# Nanobody replacements at the strand face of a DUF3168 protein

The target was a DUF3168 domain-containing protein, and the sequence used may represent a single domain of it. The binding site lay mainly on a set of strands bearing aromatic, aliphatic and charged side chains, with loops at its edges.

Target sequence: MASAEYELQVAIVSRLKADSTLAALIGARVYDQPPTPVTYPYFTIGEAQTIRDDATCVSGGKVYLTMHAWSQAVGFPEVKRIAEAVVESLHLAPLALPTNRLVSIMHRQTRTFRDADGLTSHAVIDFVASTHKPLA

Starting nanobody (VHH): QVQLVESGGGLVQPRGSLRLSCAASGFTLFISMTSWYRQAPGKEREMVSTIESKGGRANYSDSVKGRFTISRDNAKNTVYLHMNSLKPEDTAVYYCNAVLFLQNPWGQGTQVTVSS

Here is the predicted structure of the unmutated complex.
């Protein structure tokens, strides 16, 4: 049984790895769980967050996605370019899912931080995806 | 509603130890990146340590690396900062912060004072 979250993760990883602009920045370093040690820069697809709200759609649902980019280049330009490439690749992208149907995937916010080590730049990239379940 | 509450601060002698706690309610710390910040009088707030969601990878500022350890207890929905070899320069109000979807909640802070 494939959840909308699982199908979305697979489709997002496939699309991001196929994006030539992103590949030029991070290569194939799109991870669910990054290796130890990790090579910078890299991108992680965090687990979907389910935030309680009034709506649980009977015919589908909303998937709240928080993703991360990491860079050790000087300043924020590299991590910002990675985040921009991810947003350009995914915002309103027509992702094909095996059983669920993607209604929309929309970028909501990008936040940029310097990590405590003073060396690592970090972008947090939020998306909301709306999906419909297949007919029973 | 989301909330973070820090505790465990106090007065301690140099080279002493303290453990700070950051308890979360209304959300699960396992799925959020959590950071400790501190602000000394007259200084800007600075990030001290970060623990990532899921895998628990930790990051530290140079000023505390090797002396402080950040950890998470998922069963108690709490993040800790274990502070060892404390110095007067560590005197500050310590705050915890989490990264959630569209939100960055802060706690109210807990005072740490290191004096000889």
């Amino acid at each position: 049984m494939a959840s909308a979250e699982y199908e979305l993760q697979v489709a997002i990883v496939s699309r991001l790895k196929a994006d030539s602009t992103l590949a030029a920045l991070i290569g194939a370093r799109v991870y669910d769980q990054p290796p130890t040690p990790v090579t910078y820069p890299y991108f992680t697809i965090g687990e979907a967050q389910t935030i309680r709200d009034d709506a649980t759609c009977v015919s589908g649902g909303k998937v709240y996605l928080t993703m991360h980019a990491w860079s050790q280049a000087v300043g924020f330009p590299e991590v910002k370019r990675i985040a921009e490439a991810v947003v350009e690749s995914l915002h309103l992208a027509p992702l094909a899912l095996p059983t669920n149907r993607l209604v929309s995937i929309m970028h909501r916010q990008t936040r940029t931080f310097r990590d405590a080590d003073g060396l690592t730049s970090h972008a947090v990239i939020d998306f909301v995806a709306s999906t419909h379940k297949p007919l029973a | 509603q989301v909330q973070l509450v820090e505790s465990g601060g106090g007065l301690v002698q140099p080279r002493g130890s303290l453990r700070l706690s950051c308890a979360a309610s209304g959300f699960t710390l396992f799925i959020s990146m959590t950071s400790w910040y501190r602000q000394a009088p007259g200084k800007e707030r600075e990030m001290v340590s970060t623990i990532e969601s899921k895998g628990g990878r930790a990051n530290y500022s140079d000023s505390v690396k090797g002396r402080f350890t950040i950890s998470r207890d998922n069963a108690k929905n709490t993040v800790y900062l274990h502070m060892n070899s404390l110095k007067p320069e560590d005197t500050a109000v310590y705050y915890c912060n989490a990264v959630l979807f569209l939100q960055n909640p802060w706690g109210q802070g807990t005072q740490v004072t290191v004096s000889s």

All structures and binding effects were computed rather than measured, and they may be mistaken. Residues were numbered sequentially along each chain, not by an antibody scheme. Every replacement was made in the binder, and each variant was compared with the best design up to that point, called the working design.

## V99A

V99A, in CDR3, was strongly disfavored by the calculation. The valine had rested against target F113 and V124, whereas the alanine variant could not be placed reliably. Removing two methyl groups probably left this hydrophobic patch underfilled.

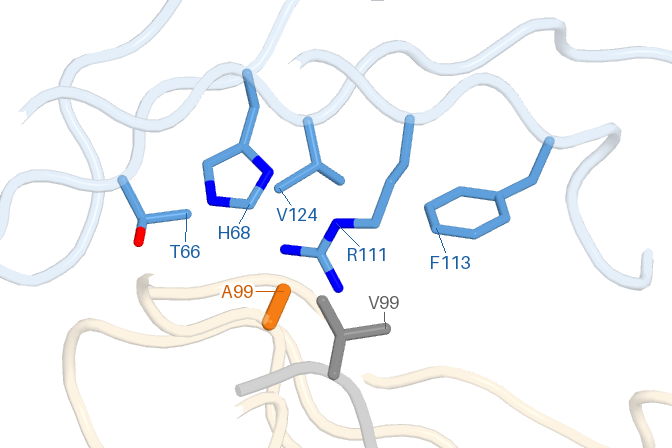
V99A beside target F113 and V124, with the old side chain in gray, the new one in orange and target residues in blue. These views use one predicted model apiece and draw its polar contacts as dashes; the description keeps to bonds found in a majority of the models.

## F101R

With F101R, also in CDR3, the modelled interface deteriorated sharply. The phenyl ring had lain against target Y64, R108, D126 and F127, and no dependable binding mode emerged without it. Arginine might in principle pair with D126, but it would bring positive charge close to R108 and replace a rigid ring with a flexible chain.

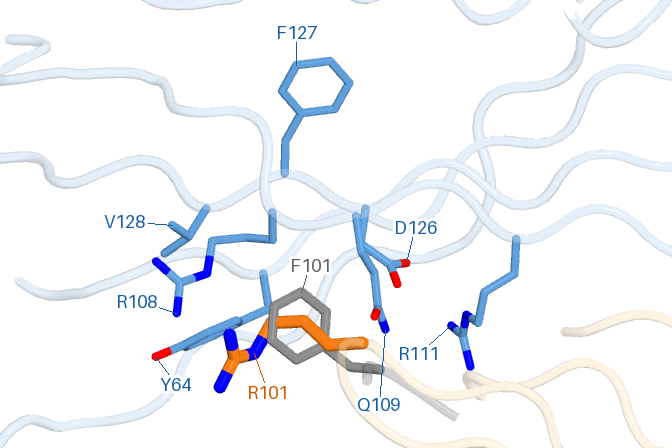
F101R with target Y64, R108, D126 and F127.

## F101M

The calculation weighed heavily against F101M, and the position of the binder was again uncertain. Methionine is hydrophobic and uncharged, so nonpolar character alone seemed insufficient. The surface around target Y64 and F127 probably suited the flat shape of phenylalanine.

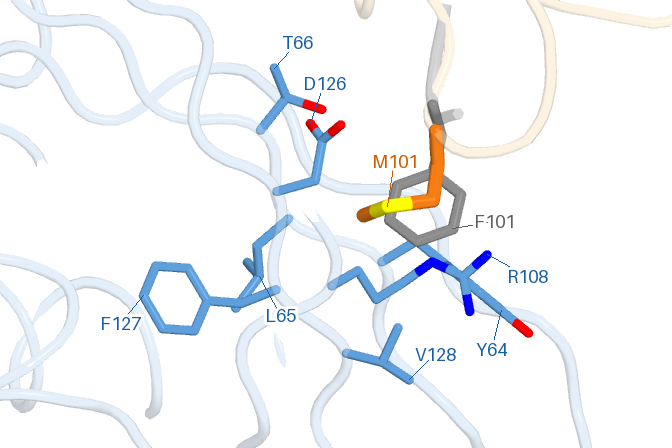
F101M with target Y64, R108, D126 and F127.

## V99D + F101Y

Combining V99D + F101Y caused a large deterioration of the modelled interface and left no trustworthy pose. Aspartate put a charge where valine had met target F113 and V124, while tyrosine added a hydroxyl to the ring next to target Y64. Either could have been costly to bury, and their effects were not separated.

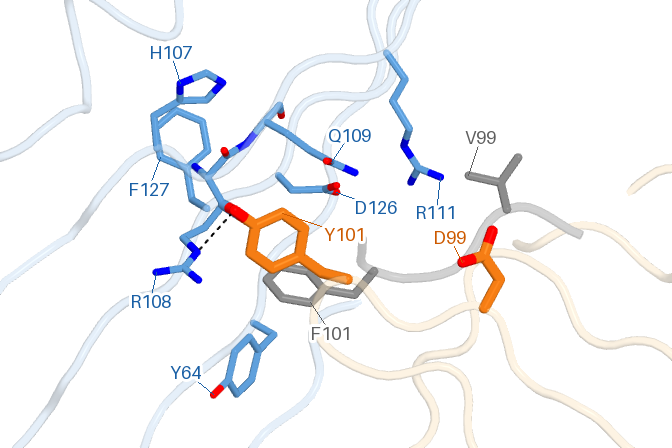
V99D + F101Y with target Y64, R108, D126 and F127.

## N59H + L102H

N59H + L102H was strongly disfavored, and the model did not settle on a complex. In CDR2, N59 had hydrogen-bonded to the side chain and backbone of target D117. In CDR3, L102 had contacted target Q109 and formed a backbone hydrogen bond to D126. An imidazole ring may have disturbed either arrangement.

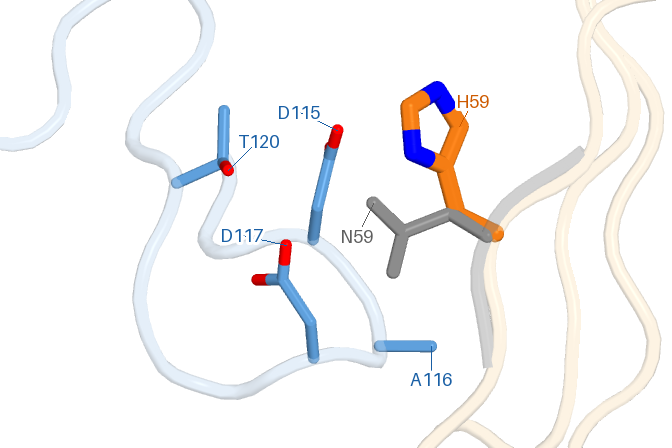
N59H near target D115, A116 and D117, with the variant laid onto the earlier design's pose.

## I31M

I31M, in CDR1, left the modelled interface about as favorable as before. Isoleucine had only grazed target Q49, whereas the longer methionine lay against target E47. Meanwhile, binder R57 and N59 lost hydrogen bonds to the backbone of target P35 and D117, respectively, which may have offset the gain. The replacement was not kept.

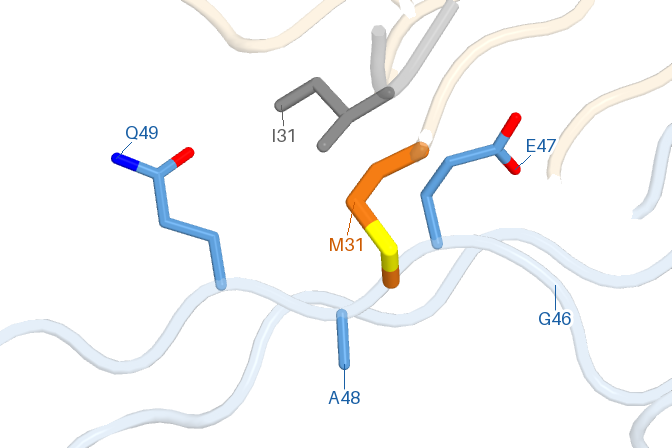
I31M with target E47 and Q49.

## L102V

The modelled interface deteriorated with L102V. Leucine had provided contact with target Q109 and a backbone hydrogen bond to D126, but the valine variant had no reliable placement. Valine branches next to the main chain and may have shifted the CDR3 backbone. The starting nanobody remained the working design.

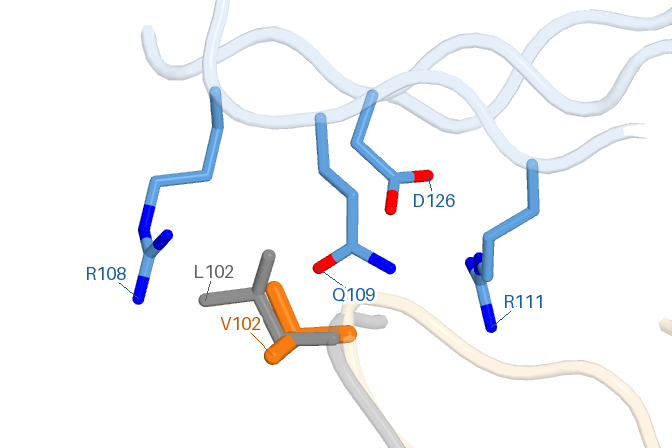
L102V with target Q109 and D126.

## F30R

F30R, in CDR1, was favored by the calculation. The phenylalanine had hardly reached target E47, whereas R30 formed a backbone hydrogen bond to Q49. Binder L29 also came against target Q49 and Y64, and binder K54 bonded to the backbone of target I45, although R57 lost its bond to target P35. This pattern suggested a better seating of CDR1 rather than a new charge pair. The variant became the working design.

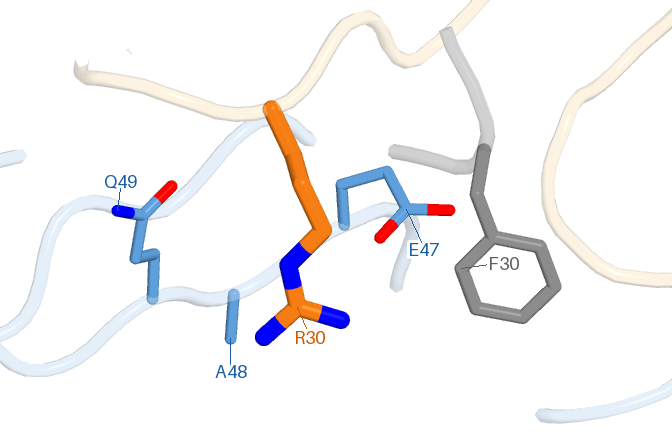
F30R with target E47, A48 and Q49, with the old binder laid onto the new pose.

## I31W + R57Y

With I31W + R57Y, the modelled interface deteriorated markedly. W31 lay against target E47, which isoleucine had only brushed. In CDR2, R57 had been marginally in contact with target Y40, Y42 and W70, whereas Y57 reached P34 and V38 and bonded to the backbone of P35 and V38. However, binder L29 lost its contacts with target Q49 and Y64, and R30 lost its bond to Q49. The added rings apparently did not compensate for the displaced CDR1, though neither was tested alone.

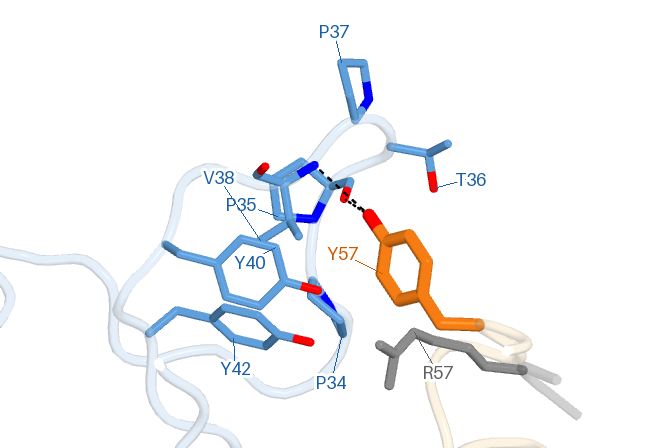
R57Y with target P34, P35, V38, Y40 and Y42.

## S32R

S32R, in CDR1, was heavily disfavored and gave no credible complex. The small serine had sat against target E47. Although arginine would complement that charge, there was probably too little room for so long a side chain.

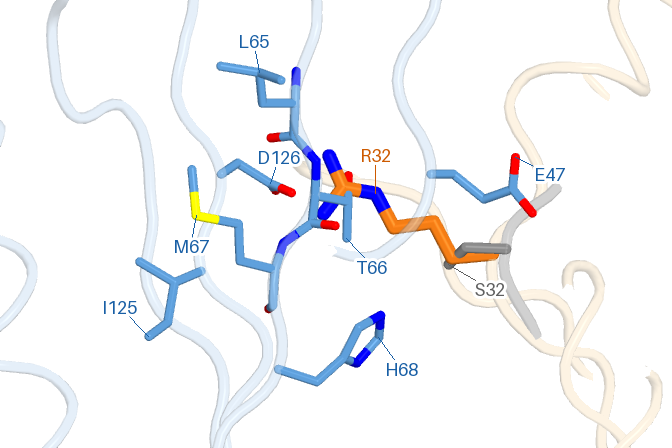
S32R near target E47, T66 and H68, with the variant laid onto the earlier design's pose.

## L29F

L29F, in CDR1, improved the modelled interface. Leucine had touched target Q49 and Y64, while phenylalanine contacted Y64 alone, plausibly gaining from ring-to-ring packing. In CDR2, R57 formed a salt bridge with target D115, and N59 exchanged its bonds to the backbone of target A116 and D117 for one to D115. The benefit may therefore have been partly indirect. L29F joined F30R in the working design.

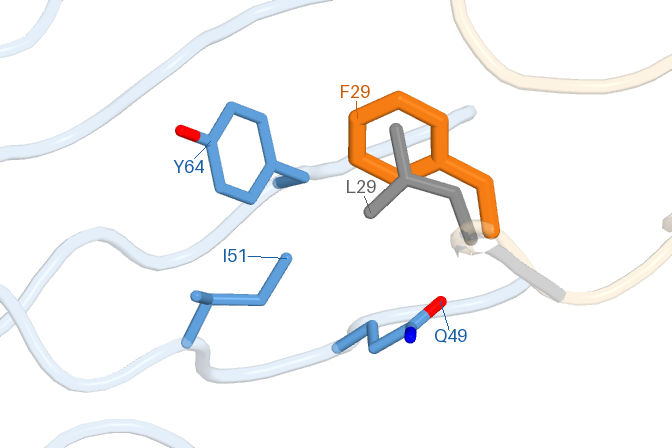
L29F with target Q49, I51 and Y64.

## L102G

The calculation was essentially indifferent to L102G. Glycine gave up leucine's packing against target R108, Q109 and D126 but preserved the backbone hydrogen bond to D126. Elsewhere, binder F29 gained contact with target I51, and R57 lost contact with target W70. Backbone geometry thus seemed more important here than side-chain bulk, consistent with the branching explanation for L102V, although that variant had a different parent. Leucine was retained.

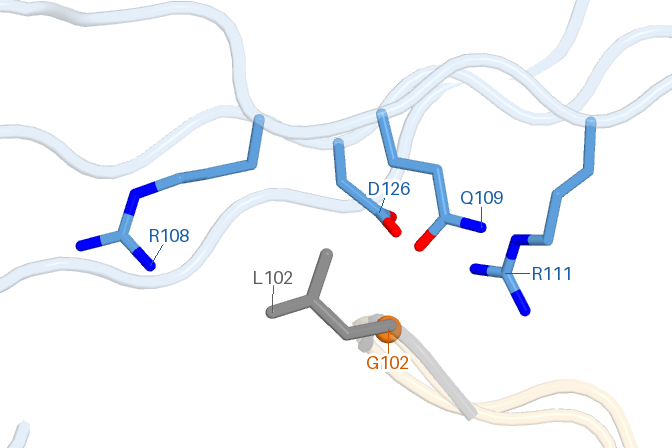
L102G with target R108, Q109 and D126.

## F101I + L102S

F101I + L102S produced a steep deterioration, with no well-defined modelled complex. Isoleucine removed the ring that had contacted target Y64, R108, D126, F127 and V128, and serine shortened the side chain beside target Q109. Because position 102 had tolerated glycine, loss of the ring was the likelier cause, but serine could have contributed.

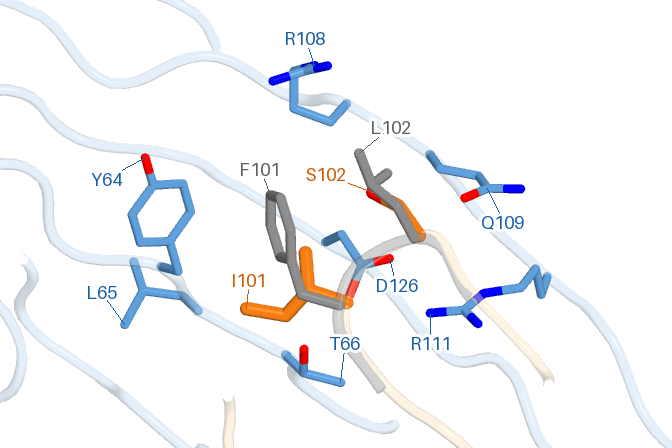
F101I + L102S near target Y64, R108, Q109 and D126, with the variant laid onto the earlier design's pose.

## K54Y + V99I

The calculation favored K54Y + V99I. In CDR2, position 54 traded a salt bridge with target D32 for a backbone hydrogen bond to Q33 and packing against E47. V99 had been touching only target V124 in the working design, while isoleucine, one carbon larger, reached F113 as well. Binder N104 also gained contact with F113. Closer packing at either position could explain the result, so neither replacement could be credited alone. Both were carried forward.

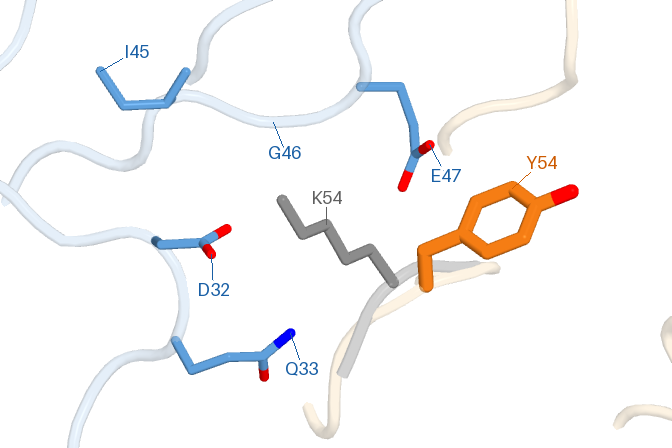
K54Y with target D32, Q33 and E47.

## I99W

After I99W, the modelled interface deteriorated severely. Tryptophan kept the contacts with target F113 and V124 and added R111, and binder M33 and M47 also met F113. However, M33 left target W70, and N104 left F113. The bulky indole probably forced its neighbors out of place. Together with V99A, this suggested a space suited to a medium-sized side chain.

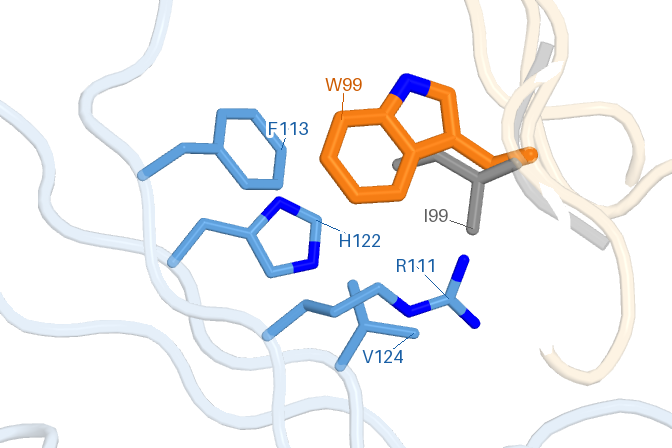
I99W with target R111, F113 and V124.

## F101W + N104L

F101W + N104L, both in CDR3, was strongly disfavored by the calculation. W101 still contacted target Y64, R108 and D126 but no longer F127, and L104 did not maintain asparagine's contact with F113. In CDR1, T28 and R30 lost interactions with target Q49, and F29 lost Y64. Since binder positions 29 and 101 shared Y64, the larger ring may have crowded CDR1, although N104L could also have been responsible.

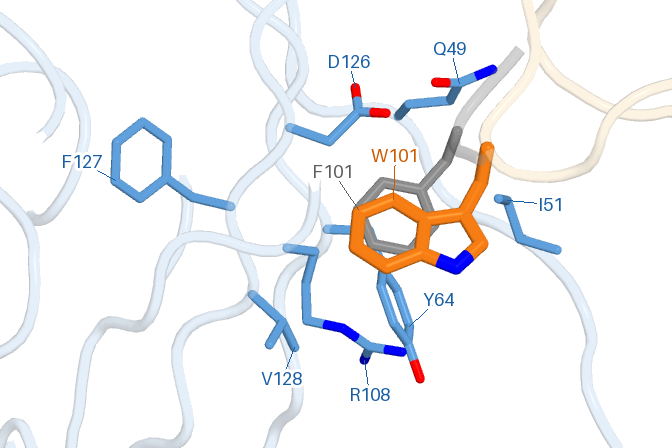
F101W with target Q49, Y64, R108, D126 and F127.

## M33Y + R57L

M33Y + R57L led to a large deterioration of the modelled interface. In CDR1, Y33 kept methionine's contacts with target W70 and H122, lost H68 and added a hydrogen bond to D115. L57 only skimmed target T36 and Y42, forfeiting arginine's salt bridge with D115, hydrogen bond to Y40 and contact with W70. Binder R30 and N104 also lost packing against target Q49 and F113, respectively. A neutral hydroxyl may have been a poor substitute for the charge pair, but the two effects were not isolated.

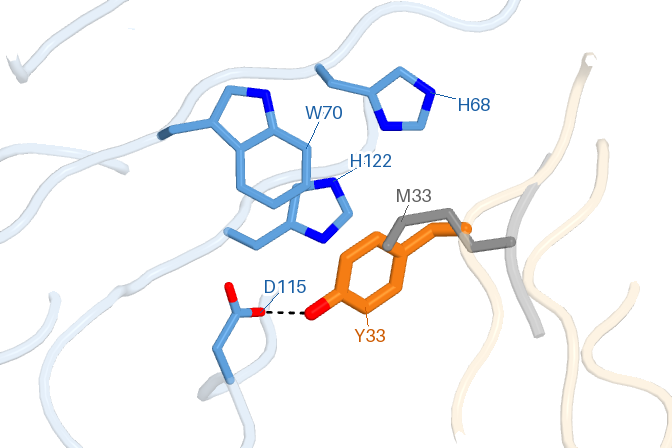
M33Y with target H68, W70, D115 and H122.

## Final design

The best design overall carried L29F + F30R + K54Y + V99I. The calculation favored it over the starting nanobody by a wide margin and modelled its interface with confidence.

Final sequence: QVQLVESGGGLVQPRGSLRLSCAASGFTFRISMTSWYRQAPGKEREMVSTIESYGGRANYSDSVKGRFTISRDNAKNTVYLHMNSLKPEDTAVYYCNAILFLQNPWGQGTQVTVSS

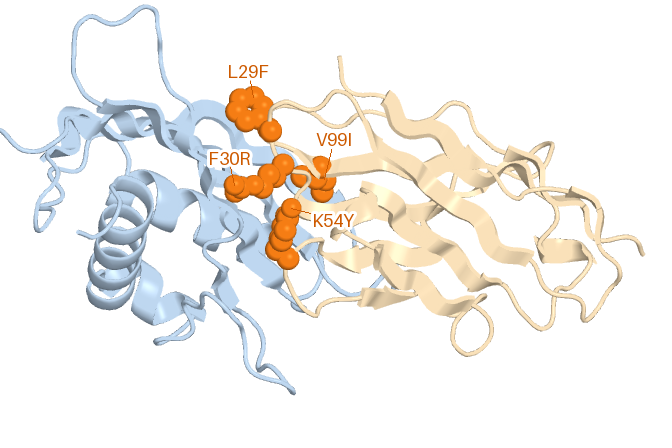
The final complex, with the target in pale blue, the binder in pale orange and side chains that differ from the start as orange spheres.

## What the predictions favor for this target

CDR3 appeared to anchor the interface. The predictions favored phenylalanine at binder position 101, against target Y64, R108, D126 and F127, and a medium-sized branched hydrophobe at 99, against F113 and V124. Backbone hydrogen bonds ran from binder L100 and Q103 to target R111, and from L102 to D126. Leucine and glycine were comparable at 102.

In CDR1, the calculation favored phenylalanine at 29 beside target Y64, and arginine at 30 beside A48 and Q49. Small serine was preferred to arginine at 32, and the retained M33 lay against target H68, W70 and H122. In CDR2, R57 and N59 supplied charged and polar partners for target D115 and D117. Tyrosine at 54 was supported only in combination with I99.

The predictions argued against alanine or tryptophan at 99, flexible chains at 101, valine at 102 and arginine at 32. Every variant that replaced F101 or R57 was disfavored, though R57 was changed only in pairs. Added bulk was generally best avoided where its new contacts came at the expense of those already holding CDR1 and CDR3 against the strands.